Target, a DUF721 domain-containing protein from Candidatus Uhrbacteria (possibly a single domain of it): MGMSSMKQLVRRQIQRKQFGTAITSSQIVGWGNEFLRDVLPFDKDADARVISYKDGFLKIVTKSGSTTQYLKEFEEELRNRMMEKFQDTKLEKVIFQINRALLEELL

Starting design, a 75-residue minibinder: DDEEEDLAIIAMYVFDISQNILVAAADYDEEEEEEEGAAGAAARRLRRRIIRIAYRAQQISIRILNRYFERQQQQ

The two are predicted to dock like this:
Amino acid sequence: MGMSSMKQLVRRQIQRKQFGTAITSSQIVGWGNEFLRDVLPFDKDADARVISYKDGFLKIVTKSGSTTQYLKEFEEELRNRMMEKFQDTKLEKVIFQINRALLEELL
Amino acid sequence: DDEEEDLAIIAMYVFDISQNILVAAADYDEEEEEEEGAAGAAARRLRRRIIRIAYRAQQISIRILNRYFERQQQQ
């Protein structure tokens, strides 16, 4: 096995890891938005949205401080259900950001 | 087979880029940087268009990656 072949094997392994991370992150974002729809009582998609998951940080944009406080009551349930569905994933923190204008653009 | 993987790789980059754009948009405070007049209106319209494109791209990339993963699980 020559130097060129070993270099290609290393490159392929790096790409596979990056690809696996992207798949997991995309699955968590999609699942996270389904979770929000399950727990939000009214204008579900207008009230909050998961916009990213990276390095254990889940970012949720909310329309107001009241929506944020409401969702914080479900943070432990979210963490438990995420760990059940994505067993190799560790949720470090849920970050809430209030931005009504952004949510209106996502409709 | 090689085409399916190439599409998934592209979707991976699109997902990452669109996610970063949405995060940056969430951090932006329109009240602190609001400019009046025609220039301000044009800037706000451009920002909204970029956000919509990023969001649609994120949704599309999630669908492509999920479909690819499901097909790999069936092997």

The site ran from a helical face of the target (Phe19 to Gly30), across strands carrying Arg49, Ile51, Tyr53, Lys59 and Gln97, to a helix bearing Leu102, Glu105 and Leu106. The binder lay against it with two helices. Every structure and binding outcome here was computed, and none was measured. Each round changed the reference, meaning the best design so far, and was compared with it.

Round 1 made Ala25→Ile and Leu65→Arg, and predicted binding appeared greatly diminished. Binder Ala25, in helix 1, had only grazed target Asn99 and Leu102, while Leu65, in helix 2, had sat loosely by target Phe19, Ala22, Ile23 and Ser26. The variant could not be placed reliably on the target, so crowding at 25 or a charge beside a largely nonpolar patch remained guesses.

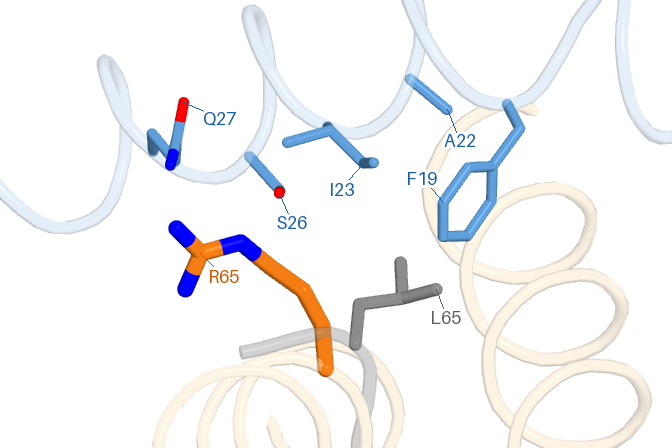
Leu65→Arg near target Phe19, Ile23 and Ser26, with the old side chain gray, the new one orange and target residues blue. Only one of the repeated predictions is pictured each time, with dashes for its possible hydrogen bonds; only those that persist from model to model count as bonds in the text.

In round 2, the sequence containing Phe15→Trp and Phe69→His was predicted to bind about as tightly as the reference. In helix 1, Trp15 kept the old ring's packing on target Ser25, Ser26 and Val29, reached Ala22 and hydrogen-bonded to Ser25. In helix 2, His69 kept target Ile23 but lost Gln27, and binder Ile62 slipped off target Val29. Gains and losses may have cancelled, and the reference stayed.

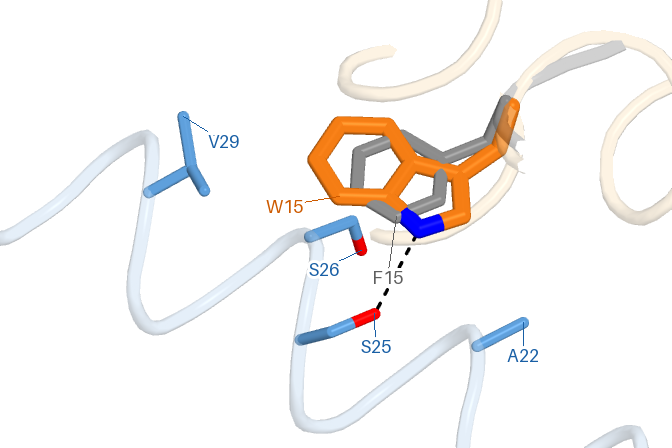
Phe15→Trp beside target Ala22, Ser25, Ser26 and Val29.

The modeled complex for round 3 suggested that Leu22→Val with Phe69→Tyr loosened binding. The shorter Val22, in helix 1, still met target Ile51, and Tyr69 still lay on target Ile23 and Gln27. Elsewhere, the binder's own Ile51 lost target Leu102 while other packing formed. The contacts gave no clear explanation.

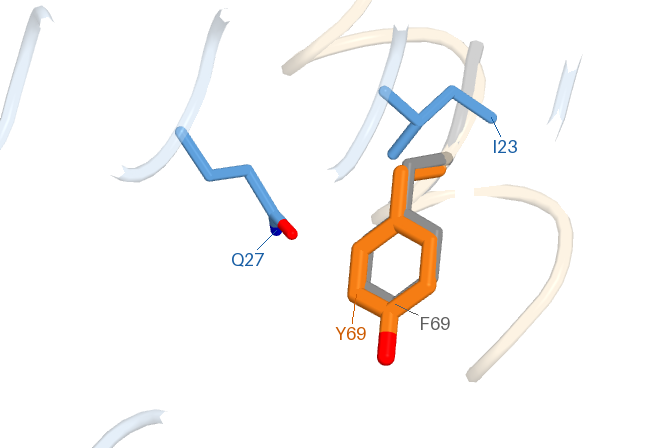
Phe69→Tyr beside target Ile23 and Gln27.

With Val23→Tyr and Ile62→Asn in round 4, predicted binding fell sharply. Tyr23, in helix 1, packed on target Lys59 as valine had and added a backbone hydrogen bond to it. Asn62, in helix 2, hydrogen-bonded to target Ser26 but gave up isoleucine's contact with Val29, and binder Asp27 lost its bond to target Gln97. An amide was probably a poor substitute for hydrocarbon at 62, though the tyrosine could also have contributed.

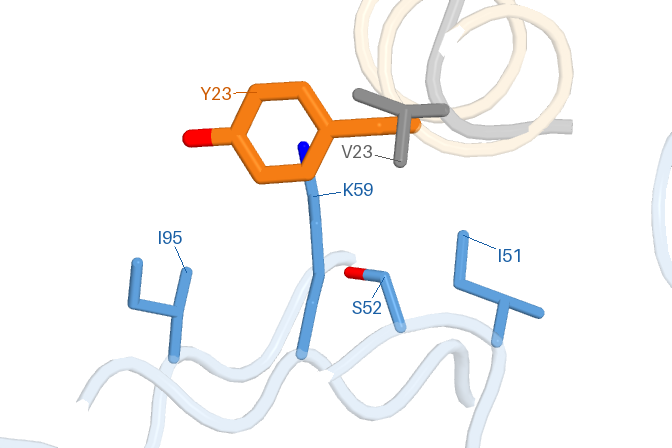
Val23→Tyr near target Ile51, Ser52 and Lys59.

In round 5, the sequence containing Asp2→Glu, Met12→Ala and Ala41→Glu was predicted to bind more tightly. Binder positions 2 and 41 made no lasting target contact before or after. In helix 1, Met12 had covered target Gln18, Phe19 and Ala22, whereas Ala12 touched only Phe19, and binder Tyr68 now reached target Ile23. Less bulk may have let the helices settle closer, but no change was tested alone. This design became the reference.

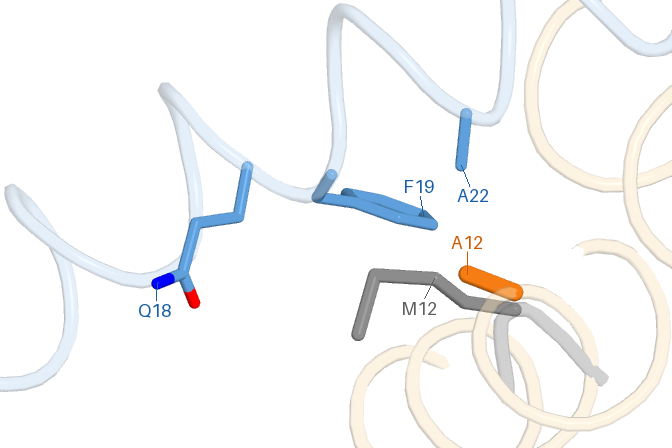
Met12→Ala beside target Gln18, Phe19 and Ala22.

Modeling of round 6 suggested that Ala8→Val, Gln58→Leu and Ile62→Asn loosened binding greatly. Val8, in helix 1, lost alanine's contact with target Phe19, as did binder Ala12. Leu58, in helix 2, could not replace glutamine's hydrogen bond to the backbone of target Ile51. Asn62 bonded to target Ser26 but packed on neither it nor Val29. Both designs carrying Asn62 had now fared badly, strengthening the suspicion against it.

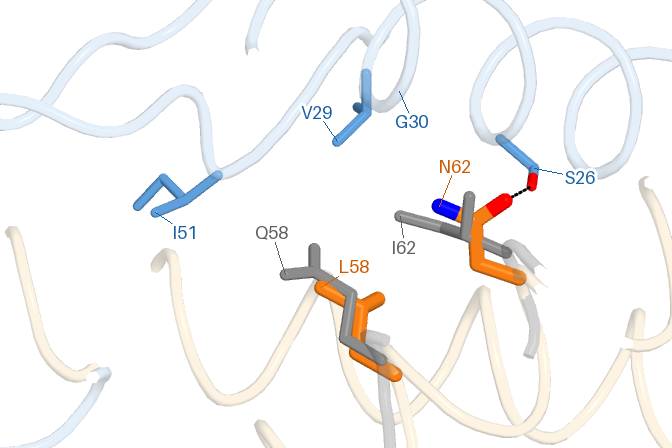
Ile62→Asn and Gln58→Leu near target Ser26, Val29 and Ile51.

In the presence of Leu65→Met and Asn66→Phe, round 7's predicted binding appeared diminished. Met65 added target Ile23 to leucine's contact with Ser26, and Phe66 rested on target Gln27, which asparagine had only brushed. The added packing left the decline unexplained.

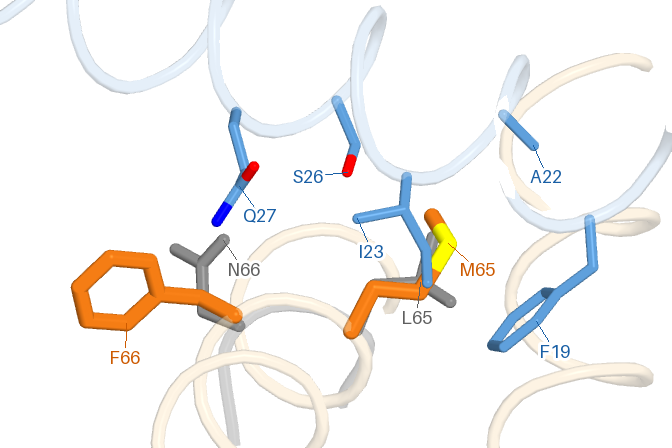
Leu65→Met and Asn66→Phe near target Ile23, Ser26 and Gln27.

Round 8's sequence, containing Val23→His and Tyr68→Val, was expected to bind more loosely. His23 turned a marginal contact into packing on target Lys59 and a hydrogen bond to Ser52. Val68, in helix 2, no longer reached target Phe19 and Ile23 as the ring had. Binder Ala8 also lost target Phe19, and Leu22 lost target Ile51, so thinner nonpolar coverage may have outweighed the new bond.

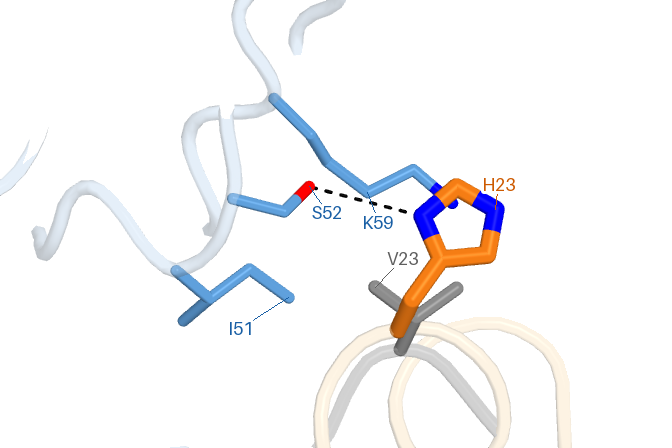
Val23→His beside target Ile51, Ser52 and Lys59.

In round 9, modeling suggested that Gln19→Met, Leu22→Ala and Glu30→Gln weakened binding severely. Binder Gln19, in helix 1, had rested on target Ser52 and hydrogen-bonded to the Tyr53 backbone, which methionine's side chain is poorly suited to do. Leu22 had covered target Ile51, while Glu30, in the loop, had scarcely met target Ala101. No dependable complex emerged, so the loss of these helix 1 anchors was only a plausible cause.

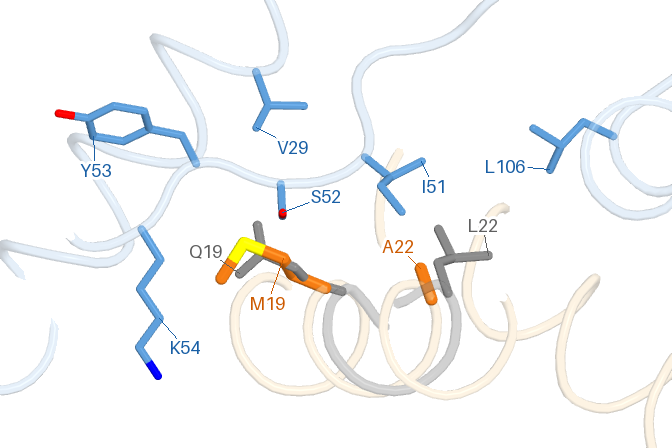
Gln19→Met and Leu22→Ala near target Ile51, Ser52 and Tyr53.

With Ala8→Lys and Ile62→Val in round 10, predicted binding appeared essentially unaffected. Lys8 lay across target Phe19 and Ile23, which binder Tyr68 vacated, so its long hydrocarbon stem may have stood in for the ring. Val62 kept target Ser26, lost Val29 and made a backbone hydrogen bond to Gln27. This suggested that staying nonpolar at 62 mattered more than reaching target Val29. The reference was kept.

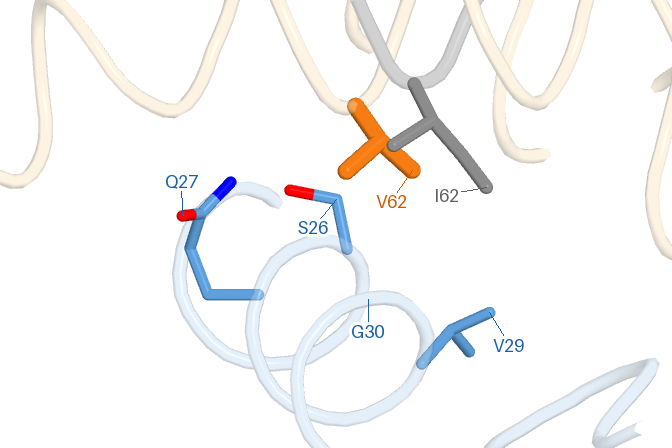
Ile62→Val near target Ser26, Gln27 and Val29.

The round 11 sequence, containing Leu22→Ile, Arg52→Asp and Tyr55→Pro, was predicted to bind far more loosely. Ile22 still packed on target Ile51. In helix 2, Asp52 replaced a salt bridge to target Glu105 with a nearby like charge. Pro55 kept target Leu106 but lost tyrosine's hydrogen bond to Arg49, and binder Ile51 came off target Leu102. Repulsion and proline's tendency to disrupt a helix were both likely costs.

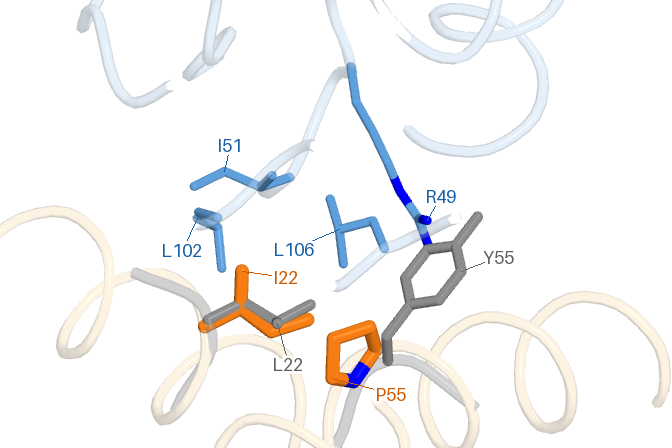
Leu22→Ile and Tyr55→Pro near target Arg49, Ile51, Leu102 and Leu106.

The round 12 model suggested that Asp6→Glu, Arg52→Tyr and Gln58→Leu loosened binding. Binder position 6 had no persistent target contact either way. Tyr52 gave up the salt bridge to target Glu105, and Leu58 exchanged the bond to target Ile51's backbone for a faint touch on Val29. Uncharged or nonpolar replacements apparently offered little to these polar partners.

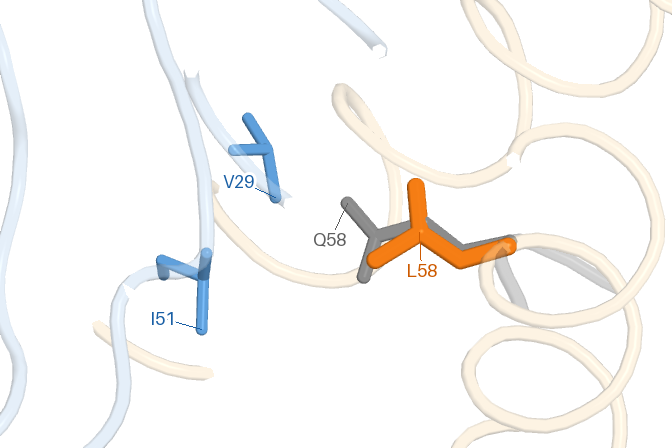
Gln58→Leu near target Val29 and Ile51.

In round 13, with Phe15→Tyr and Leu65→Asn, predicted binding appeared reduced. Tyr15 hydrogen-bonded to target Ser25 but left Val29. Asn65 touched target Ile23 and bonded to Ser26 and Gln27, while binder Leu22 lost target Ile51 and Phe69 lost target Ile23. The new hydrogen bonds, which must compete with water, seemingly did not repay the lost packing.

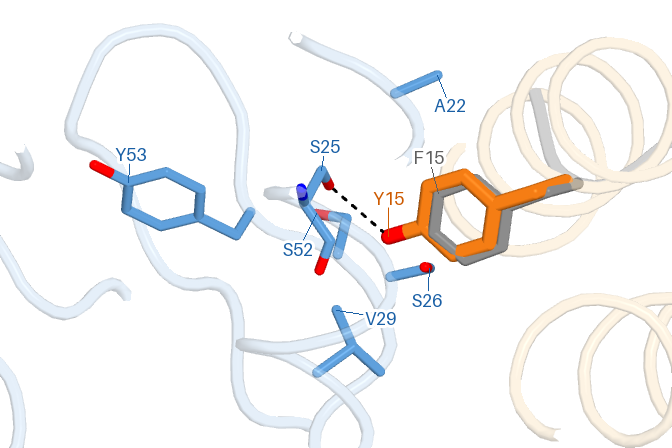
Phe15→Tyr near target Ser25, Ser26 and Val29.

Round 14's sequence, containing Ala25→Leu and Ile62→Lys, was predicted to bind less tightly. Leu25 remained as marginal against target Asn99 and Leu102 as alanine. Lys62 kept target Ser26, but both it and binder Phe15 lost target Val29. Binder Asp16 gained a salt bridge to target Lys54, while Asp27 lost target Gln97. The result fitted a nonpolar preference at 62.

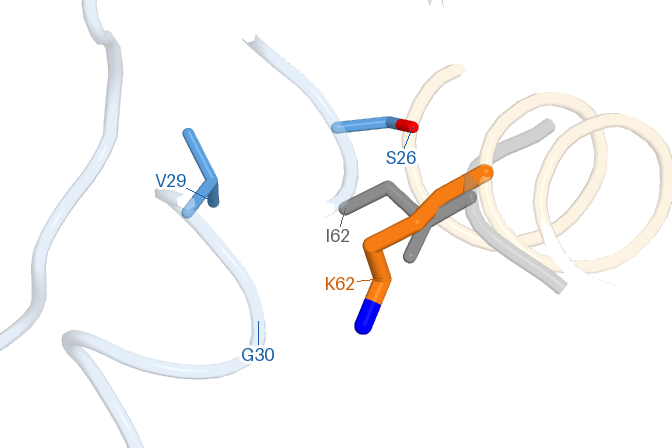
Ile62→Lys near target Ser26, Val29 and Gly30.

The modeled complex in round 15 suggested that Asn66→Thr with Phe69→Val tightened binding. Thr66 hydrogen-bonded to target Gln27, which asparagine had hardly reached. Val69 kept target Gln27 and released Ile23, which binder Leu65 took up, while Ile62 gained target Gly30. Compact side chains may have seated helix 2 more snugly, though the two effects could not be separated. This design became the reference.

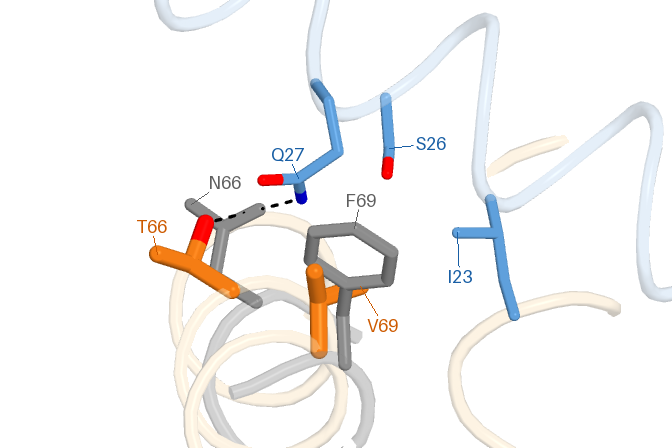
Phe69→Val and Asn66→Thr near target Ile23, Ser26 and Gln27.

In the presence of Leu22→Val, Arg48→Gly and Leu65→Tyr in round 16, predicted binding dropped steeply. Val22 retained target Ile51. Gly48 all but lost arginine's contact with target Glu105 and may have destabilized helix 2. Tyr65 added target Phe19 to leucine's contact with Ile23, but binder Tyr68 lost that isoleucine, perhaps through crowding.

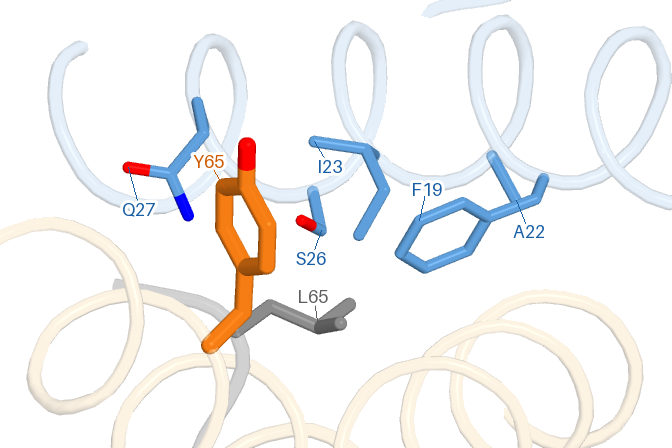
Leu65→Tyr near target Phe19, Ala22 and Ile23.

In round 17, the sequence containing Ala8→Arg, Tyr28→Lys and Arg52→Phe was expected to bind more weakly. Arg8 met target Ile23 instead of Phe19, which binder Tyr68 also left. In the loop, Lys28 lost tyrosine's slight contact with target Asn99. Phe52 could form no salt bridge with target Glu105, a likely cost shared with Asp52 and Tyr52.

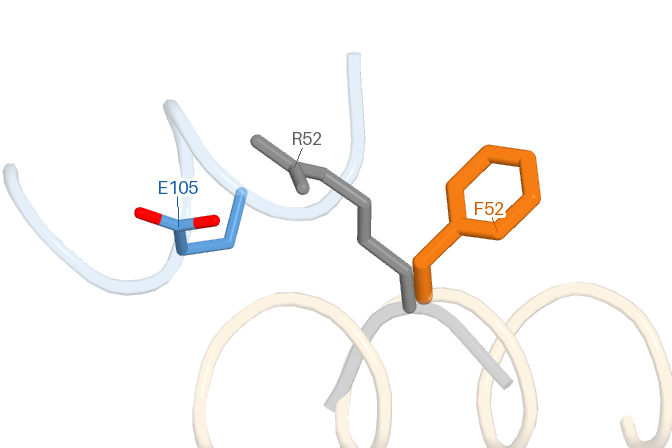
Arg52→Phe beside target Glu105.

Modeling of round 18 suggested that Phe15→Gly with Ala26→Asp loosened binding substantially. Gly15 lost the ring's packing on target Ser25, Ser26 and Val29. Asp26, in helix 1, bonded to target Asn99, as alanine's backbone had, and added a salt bridge to Lys59 and packing on Gln97 and Leu102. However, binder Asp27 lost its bond to target Gln97, and Thr66 its bond to target Gln27. The missing ring was a likely cause, though aspartate was not cleared.

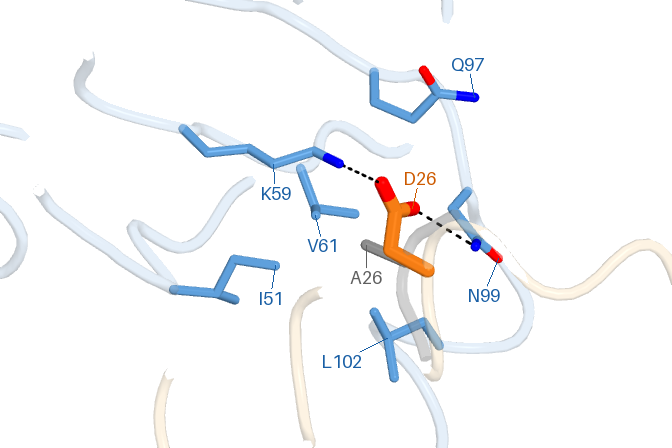
Ala26→Asp near target Lys59, Gln97, Asn99 and Leu102.

With Val23→Gln, Arg52→Lys and Tyr55→Phe in round 19, predicted binding appeared about unchanged. Gln23 firmed up valine's faint contact with target Lys59, and Lys52 preserved the salt bridge to target Glu105. Phe55 kept target Leu106 and packed on Arg49 instead of hydrogen-bonding to it. The charge at 52 and the ring at 55 seemed to be what counted. The reference stayed.

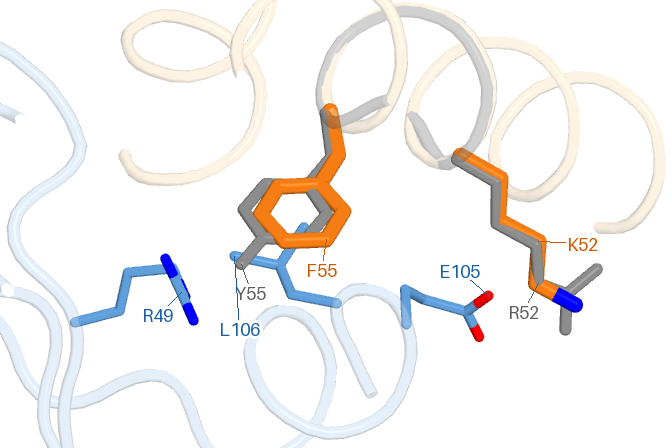
Tyr55→Phe and Arg52→Lys near target Arg49, Glu105 and Leu106.

The best design overall came from round 15 and carried Asp2→Glu, Met12→Ala, Ala41→Glu, Asn66→Thr and Phe69→Val. It was predicted to bind far better than the start, with a confidently modeled interface.

Final design: DEEEEDLAIIAAYVFDISQNILVAAADYDEEEEEEEGAAGEAARRLRRRIIRIAYRAQQISIRILTRYVERQQQQ

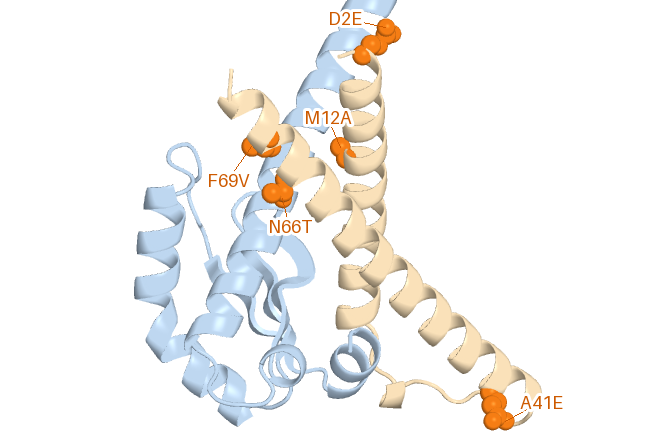
The whole final complex, with the target pale blue, the binder pale orange and side chains that differ from the start as orange spheres.

The predictions favored close, largely nonpolar coverage of the target's helical face, although changes always came in groups and each preference was an inference. On the binder, that meant Phe or Trp at 15 and Ile or Val at 62 around target Ser26 and Val29, with Leu65 and Tyr68 by target Ile23 and Phe19. Compact Ala12, Thr66 and Val69 accompanied the gains. At the strands, the favored designs kept binder Leu22 on target Ile51, glutamines at 19 and 58 bonded to the target backbone, and Asp27 bonded to target Gln97. At the far helix, they kept binder Ile51 on target Leu102, Arg48 and a positive residue at 52 facing target Glu105, and an aromatic ring at 55 by target Arg49 and Leu106.

The predictions argued against Asn or Lys at binder position 62, losing the positive charge at 52, and glycine or proline at helical contact positions. Added bulk at 25, 65 or 66 never accompanied a gain, and new hydrogen bonds did not rescue designs that gave up central packing.